# Mutations in a minibinder directed at a Bacteroides sigma-70 factor

The target is an RNA polymerase sigma-70 factor from Bacteroides, possibly a single domain of it. Sigma factors direct bacterial RNA polymerase to promoters.

Target sequence: MADKELILGLRQGDTKAFTVLYRKYWAKVYNFSRVYLSSVDDAEDVVQAVFLKLWESREFIRENDKLDSFLFIITRNLIFNQFRRSFNENAYRETVLSVIDSHLTNDVEEQIFVTDLKAYVDLLIKELSPRQQEIYRLSRMEYLTYREIAVRLSISEKTVERHINDALKILRKNLLIYSIFLSI

Starting binder, 67 residues: MEEAFRKVEELEGLPFSEAKERFMDIFLEANFEAFMADPSESPSSLRADLHSLYRAGVRIVVENARR

Predicted starting complex, target first:
């Protein structure tokens, strides 16, 4: 059944059209989600949420819209919301930041790309406030604990933590996709 | 993928903040569309294409900031 026919049926509330769309695309949404989410349960939750949102938003899909683009927007937003909630997921931080900090590679092309990636990260950090940049540097380059940074800058540990978390959210958003390709 | 590479090339000359946001959308959409296409394609070939696209985008976005 062509996607145009499925979209028209979906807009009319045809549950058969919805079932066909689900069968056609659920595995692709799941596999895409697993690129970014390590938990099977989290990826399954994203799949369920994507198709629920597709059903709830069915009247907003124009007949000329590409279904792929609509599913992408929903899936992306749900995956990024999952990361926003999971502040303590150190695995993503360790993977992305360890690649940036390490130059243990024998391939010249990989060395050039690592250099470009380090420059990209530096540019991302520059978008932070001057205060956030200073706190990030003290933590990452001088290896100060949050307590030590708080003492040095005469601010609370909670303030230090908040600034570090904001910086990591920016980095995580912009680097997440690459970290998964590196693990393979 | 040719369309994604063309979109990345169009980022040349844009300010870093705008270029990086557009690059992320271009890359994520290309990734998603690859998964939505024929699943019989080799994962290694798909991964190499996506990796090349990411390299190109990072380079252009970094180069924009140096100009």
């Amino acid at each position: 059944m062509a996607d145009k026919e499925l979209i028209l049926g979906l807009r009319q509330g045809d549950t058969k059209a919805f079932t066909v769309l689900y069968r056609k695309y659920w595995a692709k949404v799941y596999n895409f989600s697993r690129v970014y989410l390590s938990s099977v349960d989290d990826a399954e939750d994203v799949v369920q949420a994507v198709f629920l949102k597709l059903w709830e938003s069915r009247e907003f899909i124009r007949e000329n819209d590409k279904l792929d683009s609509f599913l992408f927007i929903i899936t992306r937003n749900l995956i990024f919301n999952q990361f926003r909630r999971s502040f303590n997921e150190n695995a993503y931080r360790e993977t992305v930041l360890s690649v940036i900090d390490s130059h243990l590679t024998n391939d010249v092309e990989e060395q050039i790309f690592v250099t470009d990636l380090k420059a990209y990260v530096d540019l991302l950090i520059k978008e932070l406030s001057p205060r956030q940049q200073e706190i990030y540097r003290l933590s990452r380059m001088e290896y100060l604990t949050y307590r030590e940074i708080a003492v040095r800058l005469s601010i609370s540990e909670k303030t230090v933590e908040r600034h570090i978390n904001d910086a990591l959210k920016i980095l995580r958003k912009n680097l997440l996709i690459y970290s998964i390709f590196l693990s393979i | 993928m040719e369309e994604a590479f063309r979109k990345v090339e169009e980022l040349e000359g844009l300010p870093f903040s705008e270029a990086k946001e557009r690059f992320m959308d271009i890359f994520l959409e290309a990734n998603f569309e690859a998964f939505m296409a024929d699943p019989s394609e080799s994962p290694s070939s798909l991964r190499a294409d996506l990796h090349s696209l990411y390299r190109a985008g990072v380079r252009i976005v970094v180069e924009n900031a140096r100009r």

The binder's second and third helices lie against a largely helical site. One part of it includes target residues F32, Y36, F72, R76 and F80, another F113, D116, Y120 and E127, and another I177, Y178 and F181. All structures and effects on binding described here come from computational prediction, not from laboratory measurement.

Each candidate is built on, and compared with, the incumbent, the best design so far. Mutated positions belong to the binder, and the residues they contact belong to the target.

1. The first candidate changes R to Y at position 47 and A to M at position 65, both in helix 3. R47 rests against I184, and A65 against L123. The pair is predicted to weaken binding, and the starting design remains the incumbent. No reliable bound arrangement emerges, so neither mutation can be singled out.

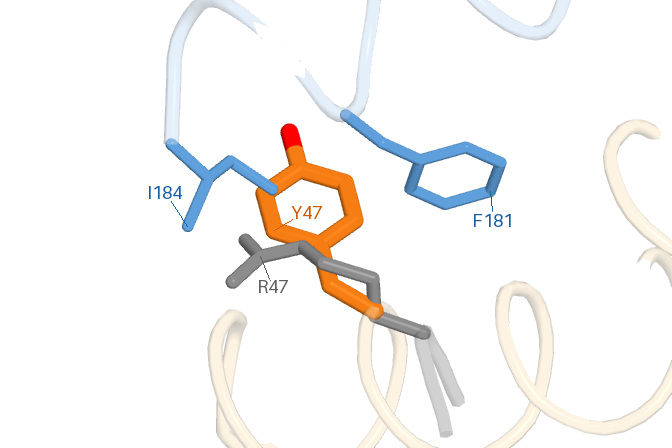
R to Y at position 47 near target F181 and I184, with the old side chain gray, the new one orange and target residues blue. Only one of the repeated predictions is pictured each time, with dashes for its possible hydrogen bonds; the description keeps to bonds found in a majority of the models.

2. V to F at position 62 alters a helix 3 residue that contacts A119 and Y120. Predicted affinity falls sharply, and the mutation is dropped. The candidate's placement on the target is uncertain, but a plausible explanation is that a phenyl ring is too large for the space that valine fills.

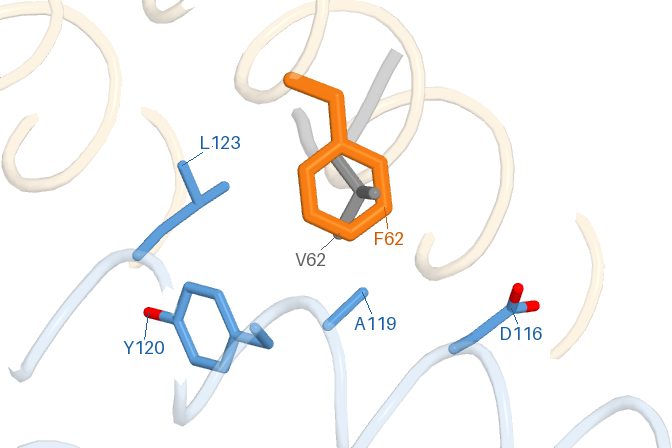
V to F at position 62, with target D116, A119, Y120 and L123.

3. K to L at position 20, in helix 2, replaces a lysine that lies along Y120, L124 and N174 and forms a salt bridge with E127. The mutation is predicted to be deleterious and is not kept. No dependable structure of the complex results. Leucine preserves hydrocarbon bulk but cannot pair with glutamate, which suggests that the positive charge matters.

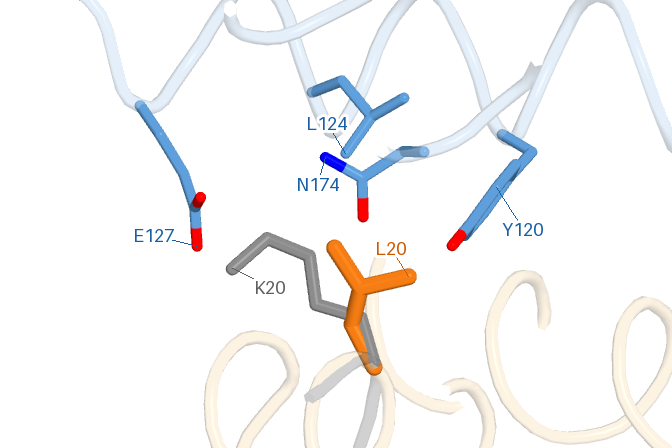
K to L at position 20, overlaid on the earlier design's pose, with target Y120, L124, E127 and N174.

4. This candidate combines F to I at position 16 with R to Q at position 55. In helix 2, F16 covers Y120, L123, L124 and E127; in helix 3, R55 pairs with E109 and leans on F113. The mutations are predicted to destabilize the complex severely and are discarded. The binding mode is unresolved, and the loss of either the broad ring or the charge could be responsible.

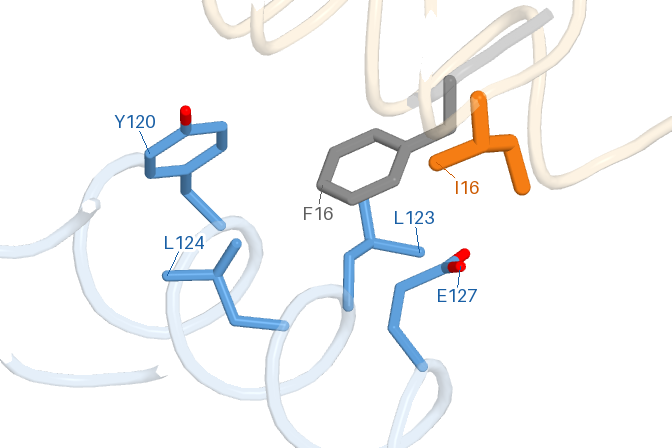
F to I at position 16, with target Y120, L123, L124 and E127.

5. Helix 3 receives L to Y at position 50 and Y to D at position 54. L50 touches F181, while Y54 contacts F113 and Y178 and hydrogen-bonds to the backbone of N174. The modelled interface deteriorates greatly, leaving the incumbent in place. No trustworthy docking is obtained. Burying aspartate among aromatic rings is probably costly, though tyrosine at position 50 may contribute.

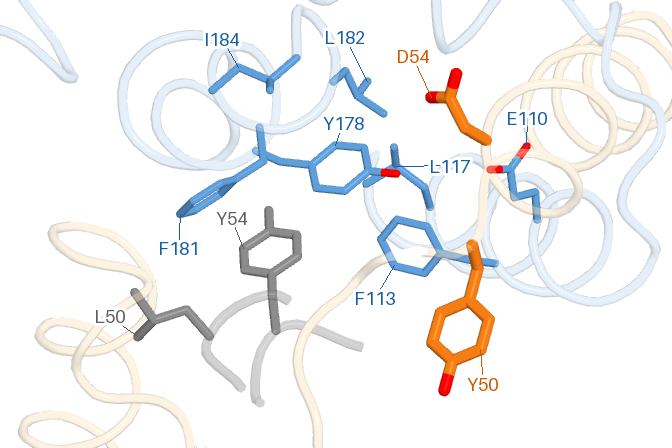
Y to D at position 54 and L to Y at position 50, overlaid on the earlier design's pose, with target residues including F113, Y178 and F181.

6. Here L to M at position 28 accompanies E to H at position 41. L28, in helix 2, sits against Y36, F72, R76, F80 and I177, whereas E41, in a loop, has no persistent partner. The pair is predicted to strengthen binding, and this candidate becomes the incumbent. M28 keeps the same neighbors except I177, and H41 only grazes target N31. Elsewhere, binder R55 gains a hydrogen bond to the backbone of E109, and binder H51 leaves Y178. These small shifts do not clearly explain the gain.

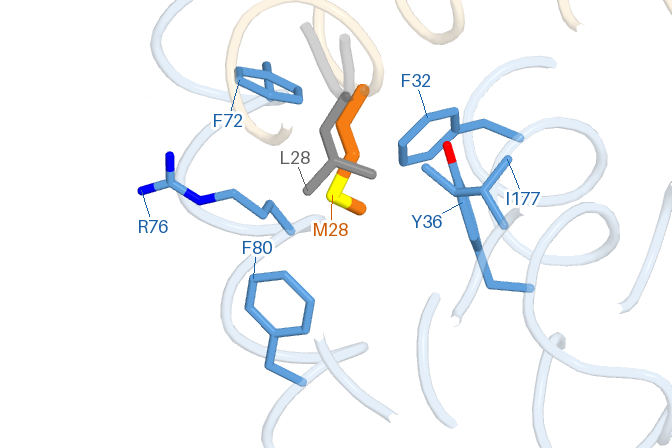
L to M at position 28, with target F32, Y36, F72, R76, F80 and I177.

7. M to Q at position 36 is paired with V to A at position 62. M36, in helix 2, contacts Y25, K28 and D68, with a backbone hydrogen bond to K28; V62 contacts A119 and Y120. Binding is predicted to weaken greatly, and neither mutation is retained. The binder finds no convincing placement. Both changes reduce hydrophobic surface, and alanine may underfill a space that phenylalanine overfills, but the effects cannot be separated.

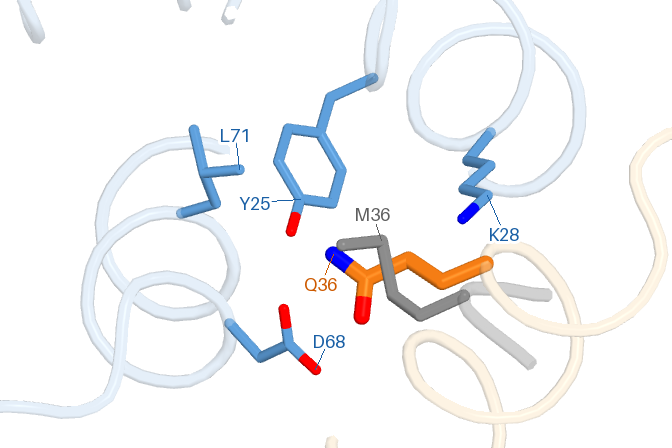
M to Q at position 36, overlaid on the earlier design's pose, with target Y25, K28, D68 and L71.

8. R to Y at position 47 is now combined with R to E at position 66, also in helix 3. R47 contacts I184, and R66 brushes D116 and A119. Predicted affinity falls, so the incumbent stands. Y47 lies against F181 instead of I184, and E66 makes no lasting contact. Tyrosine may suit this position less well than arginine, or a negative charge near D116 may be unfavorable.

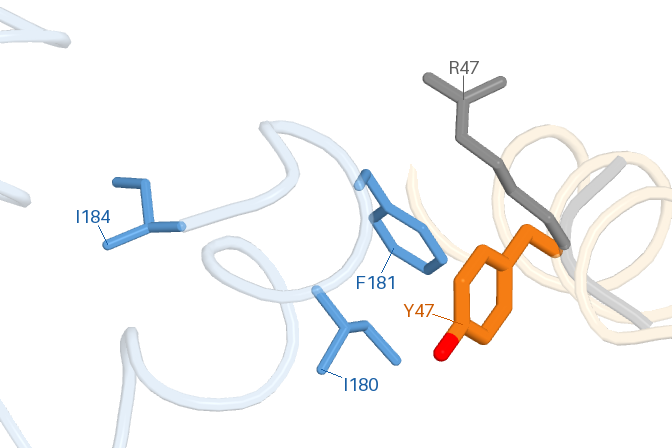
R to Y at position 47, with target I180, F181 and I184.

9. The mutations are R to K at position 55 and G to F at position 57, both in helix 3. R55 contacts E109 and F113 and hydrogen-bonds to the E109 backbone; G57 has no consistent contact. The modelled interface improves, and both are carried forward. K55 forms a salt bridge with E110 while staying on F113, and F57 settles against Y120. Binder R47 also reaches F181, although binder K20 and V58 lose contact with Y120, and M24 with N174. The added aromatic packing and the new charge pair are both plausible contributors, as is replacing glycine in a helix.

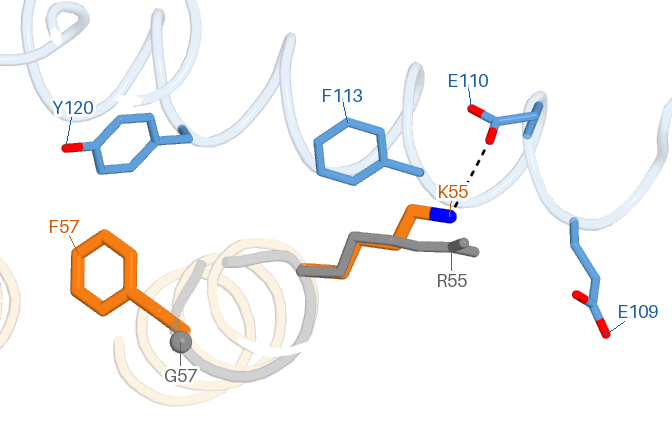
R to K at position 55 and G to F at position 57, with target E109, E110, F113 and Y120.

10. This candidate carries K to D at position 20 and P to V at position 43. K20 contacts L124 and N174 and pairs with E127, while P43, in helix 3, touches V35. The combination is predicted to be strongly deleterious and is set aside. V43 still touches V35, and D20 hydrogen-bonds to Y120 and N174, but the salt bridge is gone. Together with the leucine result, this points to a need for positive charge near E127, although losing proline may also matter.

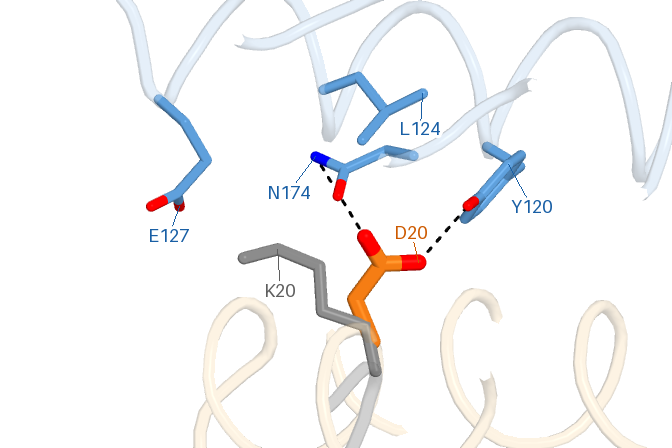
K to D at position 20, with target Y120, L124, E127 and N174.

11. M to E at position 28 is tested alone, where methionine contacts target F32, Y36, F72, R76 and F80. Predicted affinity rises substantially, giving a new incumbent. E28 stays against F72 and forms a salt bridge with R76, which binder D25 relinquishes. Binder F27 gains contact with F80, binder N31 with F72, and binder A34 with target F32, while binder F23 loses I177 and M24 loses F80. Glutamate appears well placed to balance the arginine while nearby binder residues cover the aromatic rings.

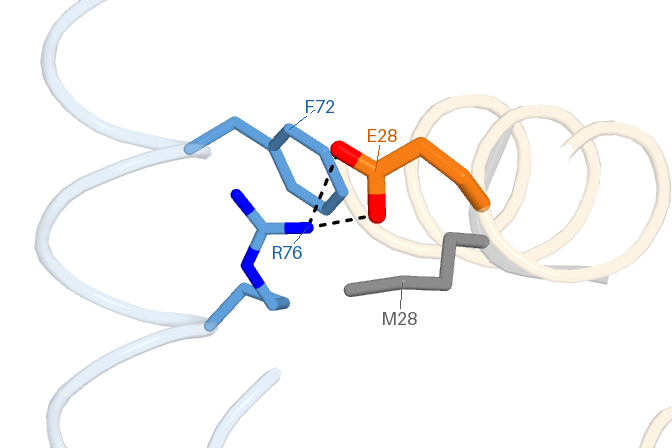
M to E at position 28, with the old binder overlaid on the new pose, beside target F72 and R76.

12. Y to I at position 54 replaces a ring that contacts F113, I177 and Y178. The mutation is predicted to be neutral and is not adopted. I54 keeps F113 and Y178 and exchanges I177 for F181. Binder F23, F57 and V58 gain contact with Y178, while V58 and V62 lose Y120 and F27 loses F181. Gains and losses seem to cancel, suggesting that the position needs hydrophobic bulk but not necessarily a ring.

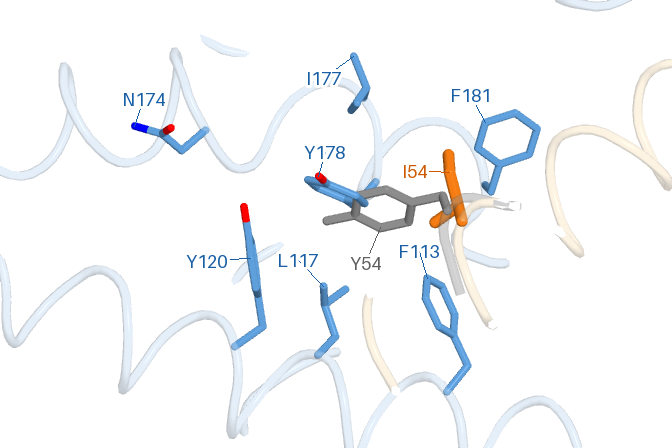
Y to I at position 54, with target residues including F113, I177, Y178 and F181.

13. N to R at position 31 comes with P to S at position 43. Binder N31, in helix 2, contacts target F32 and F72 and hydrogen-bonds to Y36; P43 touches R34 and V35. The pair is predicted to destabilize the complex markedly and is rejected. The binder shifts, R31 comes close to target R76, and S43 has no stable partner. Binder F27, A34 and F35 lose contact with target F80, F32 and V29, respectively. Repulsion between the arginines is a likely factor, possibly compounded by lost packing at position 43.

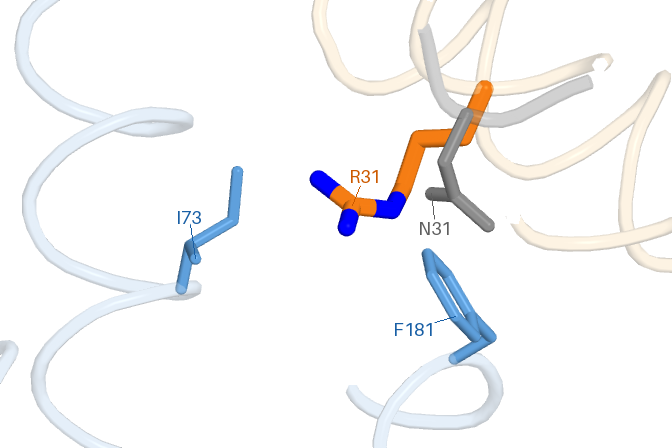
N to R at position 31, with the old binder overlaid on the new pose and target I73 and F181 drawn.

14. E to M at position 28 is combined with R to L at position 66. E28 contacts F72 and pairs with R76, and R66 only skims D116. The modelled interface deteriorates sharply, and the incumbent is retained. M28 contacts Y36, F72 and R76, while L66 finds no regular partner. The binder moves: its D25 pairs with R76 again, and its E29 and F32 gain packing, but F27 loses F80 and F181, and its N31 loses F72. This largely reverses candidate 11, implicating the loss of glutamate.

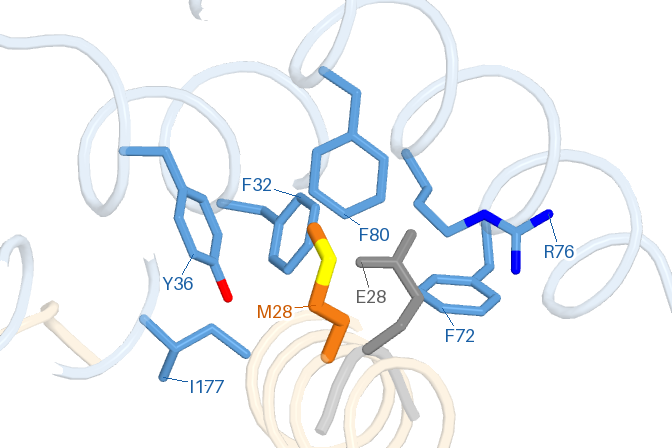
E to M at position 28, with the old binder overlaid on the new pose, among target F32, Y36, F72, R76, F80 and I177.

15. The mutations are R to E at position 47 and R to Q at position 59, in helix 3. R47 now hydrogen-bonds to the backbones of V35 and I180 and contacts V35, F181 and I184; R59 forms a salt bridge with D116. Predicted affinity falls steeply, and both arginines are kept. The bound geometry is uncertain. Glutamate cannot donate arginine's hydrogen bonds and glutamine cannot form a salt bridge, so either change could account for the loss.

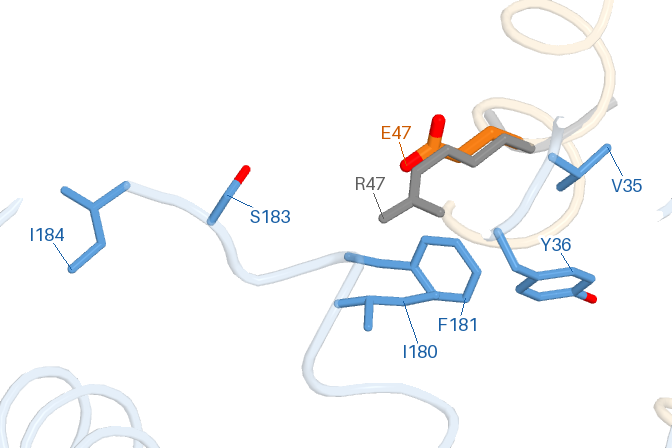
R to E at position 47, with target V35, Y36, I180, F181, S183 and I184.

16. F to Y at position 32 is paired with L to F at position 50. Binder F32, in helix 2, contacts F72, and L50 contacts Y36 and F181. The pair is predicted to weaken binding and is not carried forward. Y32 keeps F72 and adds a hydrogen bond to S69, while F50 trades Y36 for V35. Binder R47 gains a hydrogen bond to the Y36 backbone, but binder F27, A34 and M36 lose target F181, F32 and K28, respectively. The larger side chains may disturb packing more than the new bonds compensate.

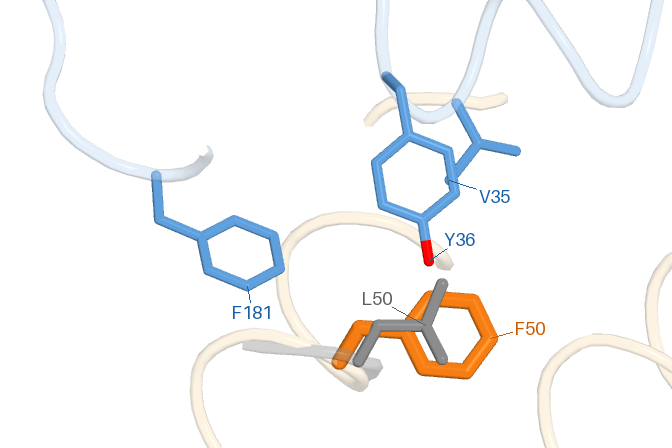
L to F at position 50, with target V35, Y36 and F181.

The best design overall is candidate 11, which has a confidently modelled interface and is predicted to bind far better than the start. It carries E28, H41, K55 and F57.

Final binder: MEEAFRKVEELEGLPFSEAKERFMDIFEEANFEAFMADPSHSPSSLRADLHSLYKAFVRIVVENARR

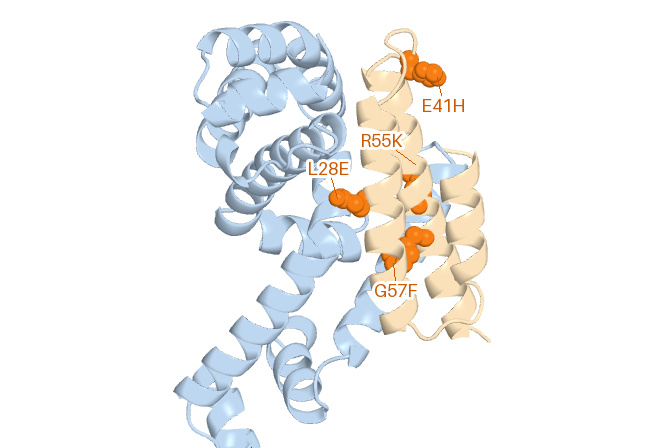
The final complex, with the target pale blue, the binder pale orange and side chains that differ from the start as orange spheres.

For this target, the predictions favor a hydrophobic contact surface with well-placed complementary charges. The clearest evidence is for glutamate at binder position 28, facing R76, and lysine at position 20, facing E127. Paired mutations also support keeping arginine at position 59 for D116, arginine at position 47 for backbone hydrogen bonds, a positive residue at position 55, and asparagine and proline at positions 31 and 43.

The modelled packing rests on binder F16, F57 and V62 around target Y120; binder F27, L50 and a bulky hydrophobic residue at position 54 around I177, Y178 and F181; and binder F32, F35 and M36 around K28 and F72. The predictions disfavor a large ring at position 62 and loss of the positive charge at position 20. Less certainly, they argue against aspartate at position 54, arginine at position 31 near R76, and aromatic replacements at positions 47 and 50.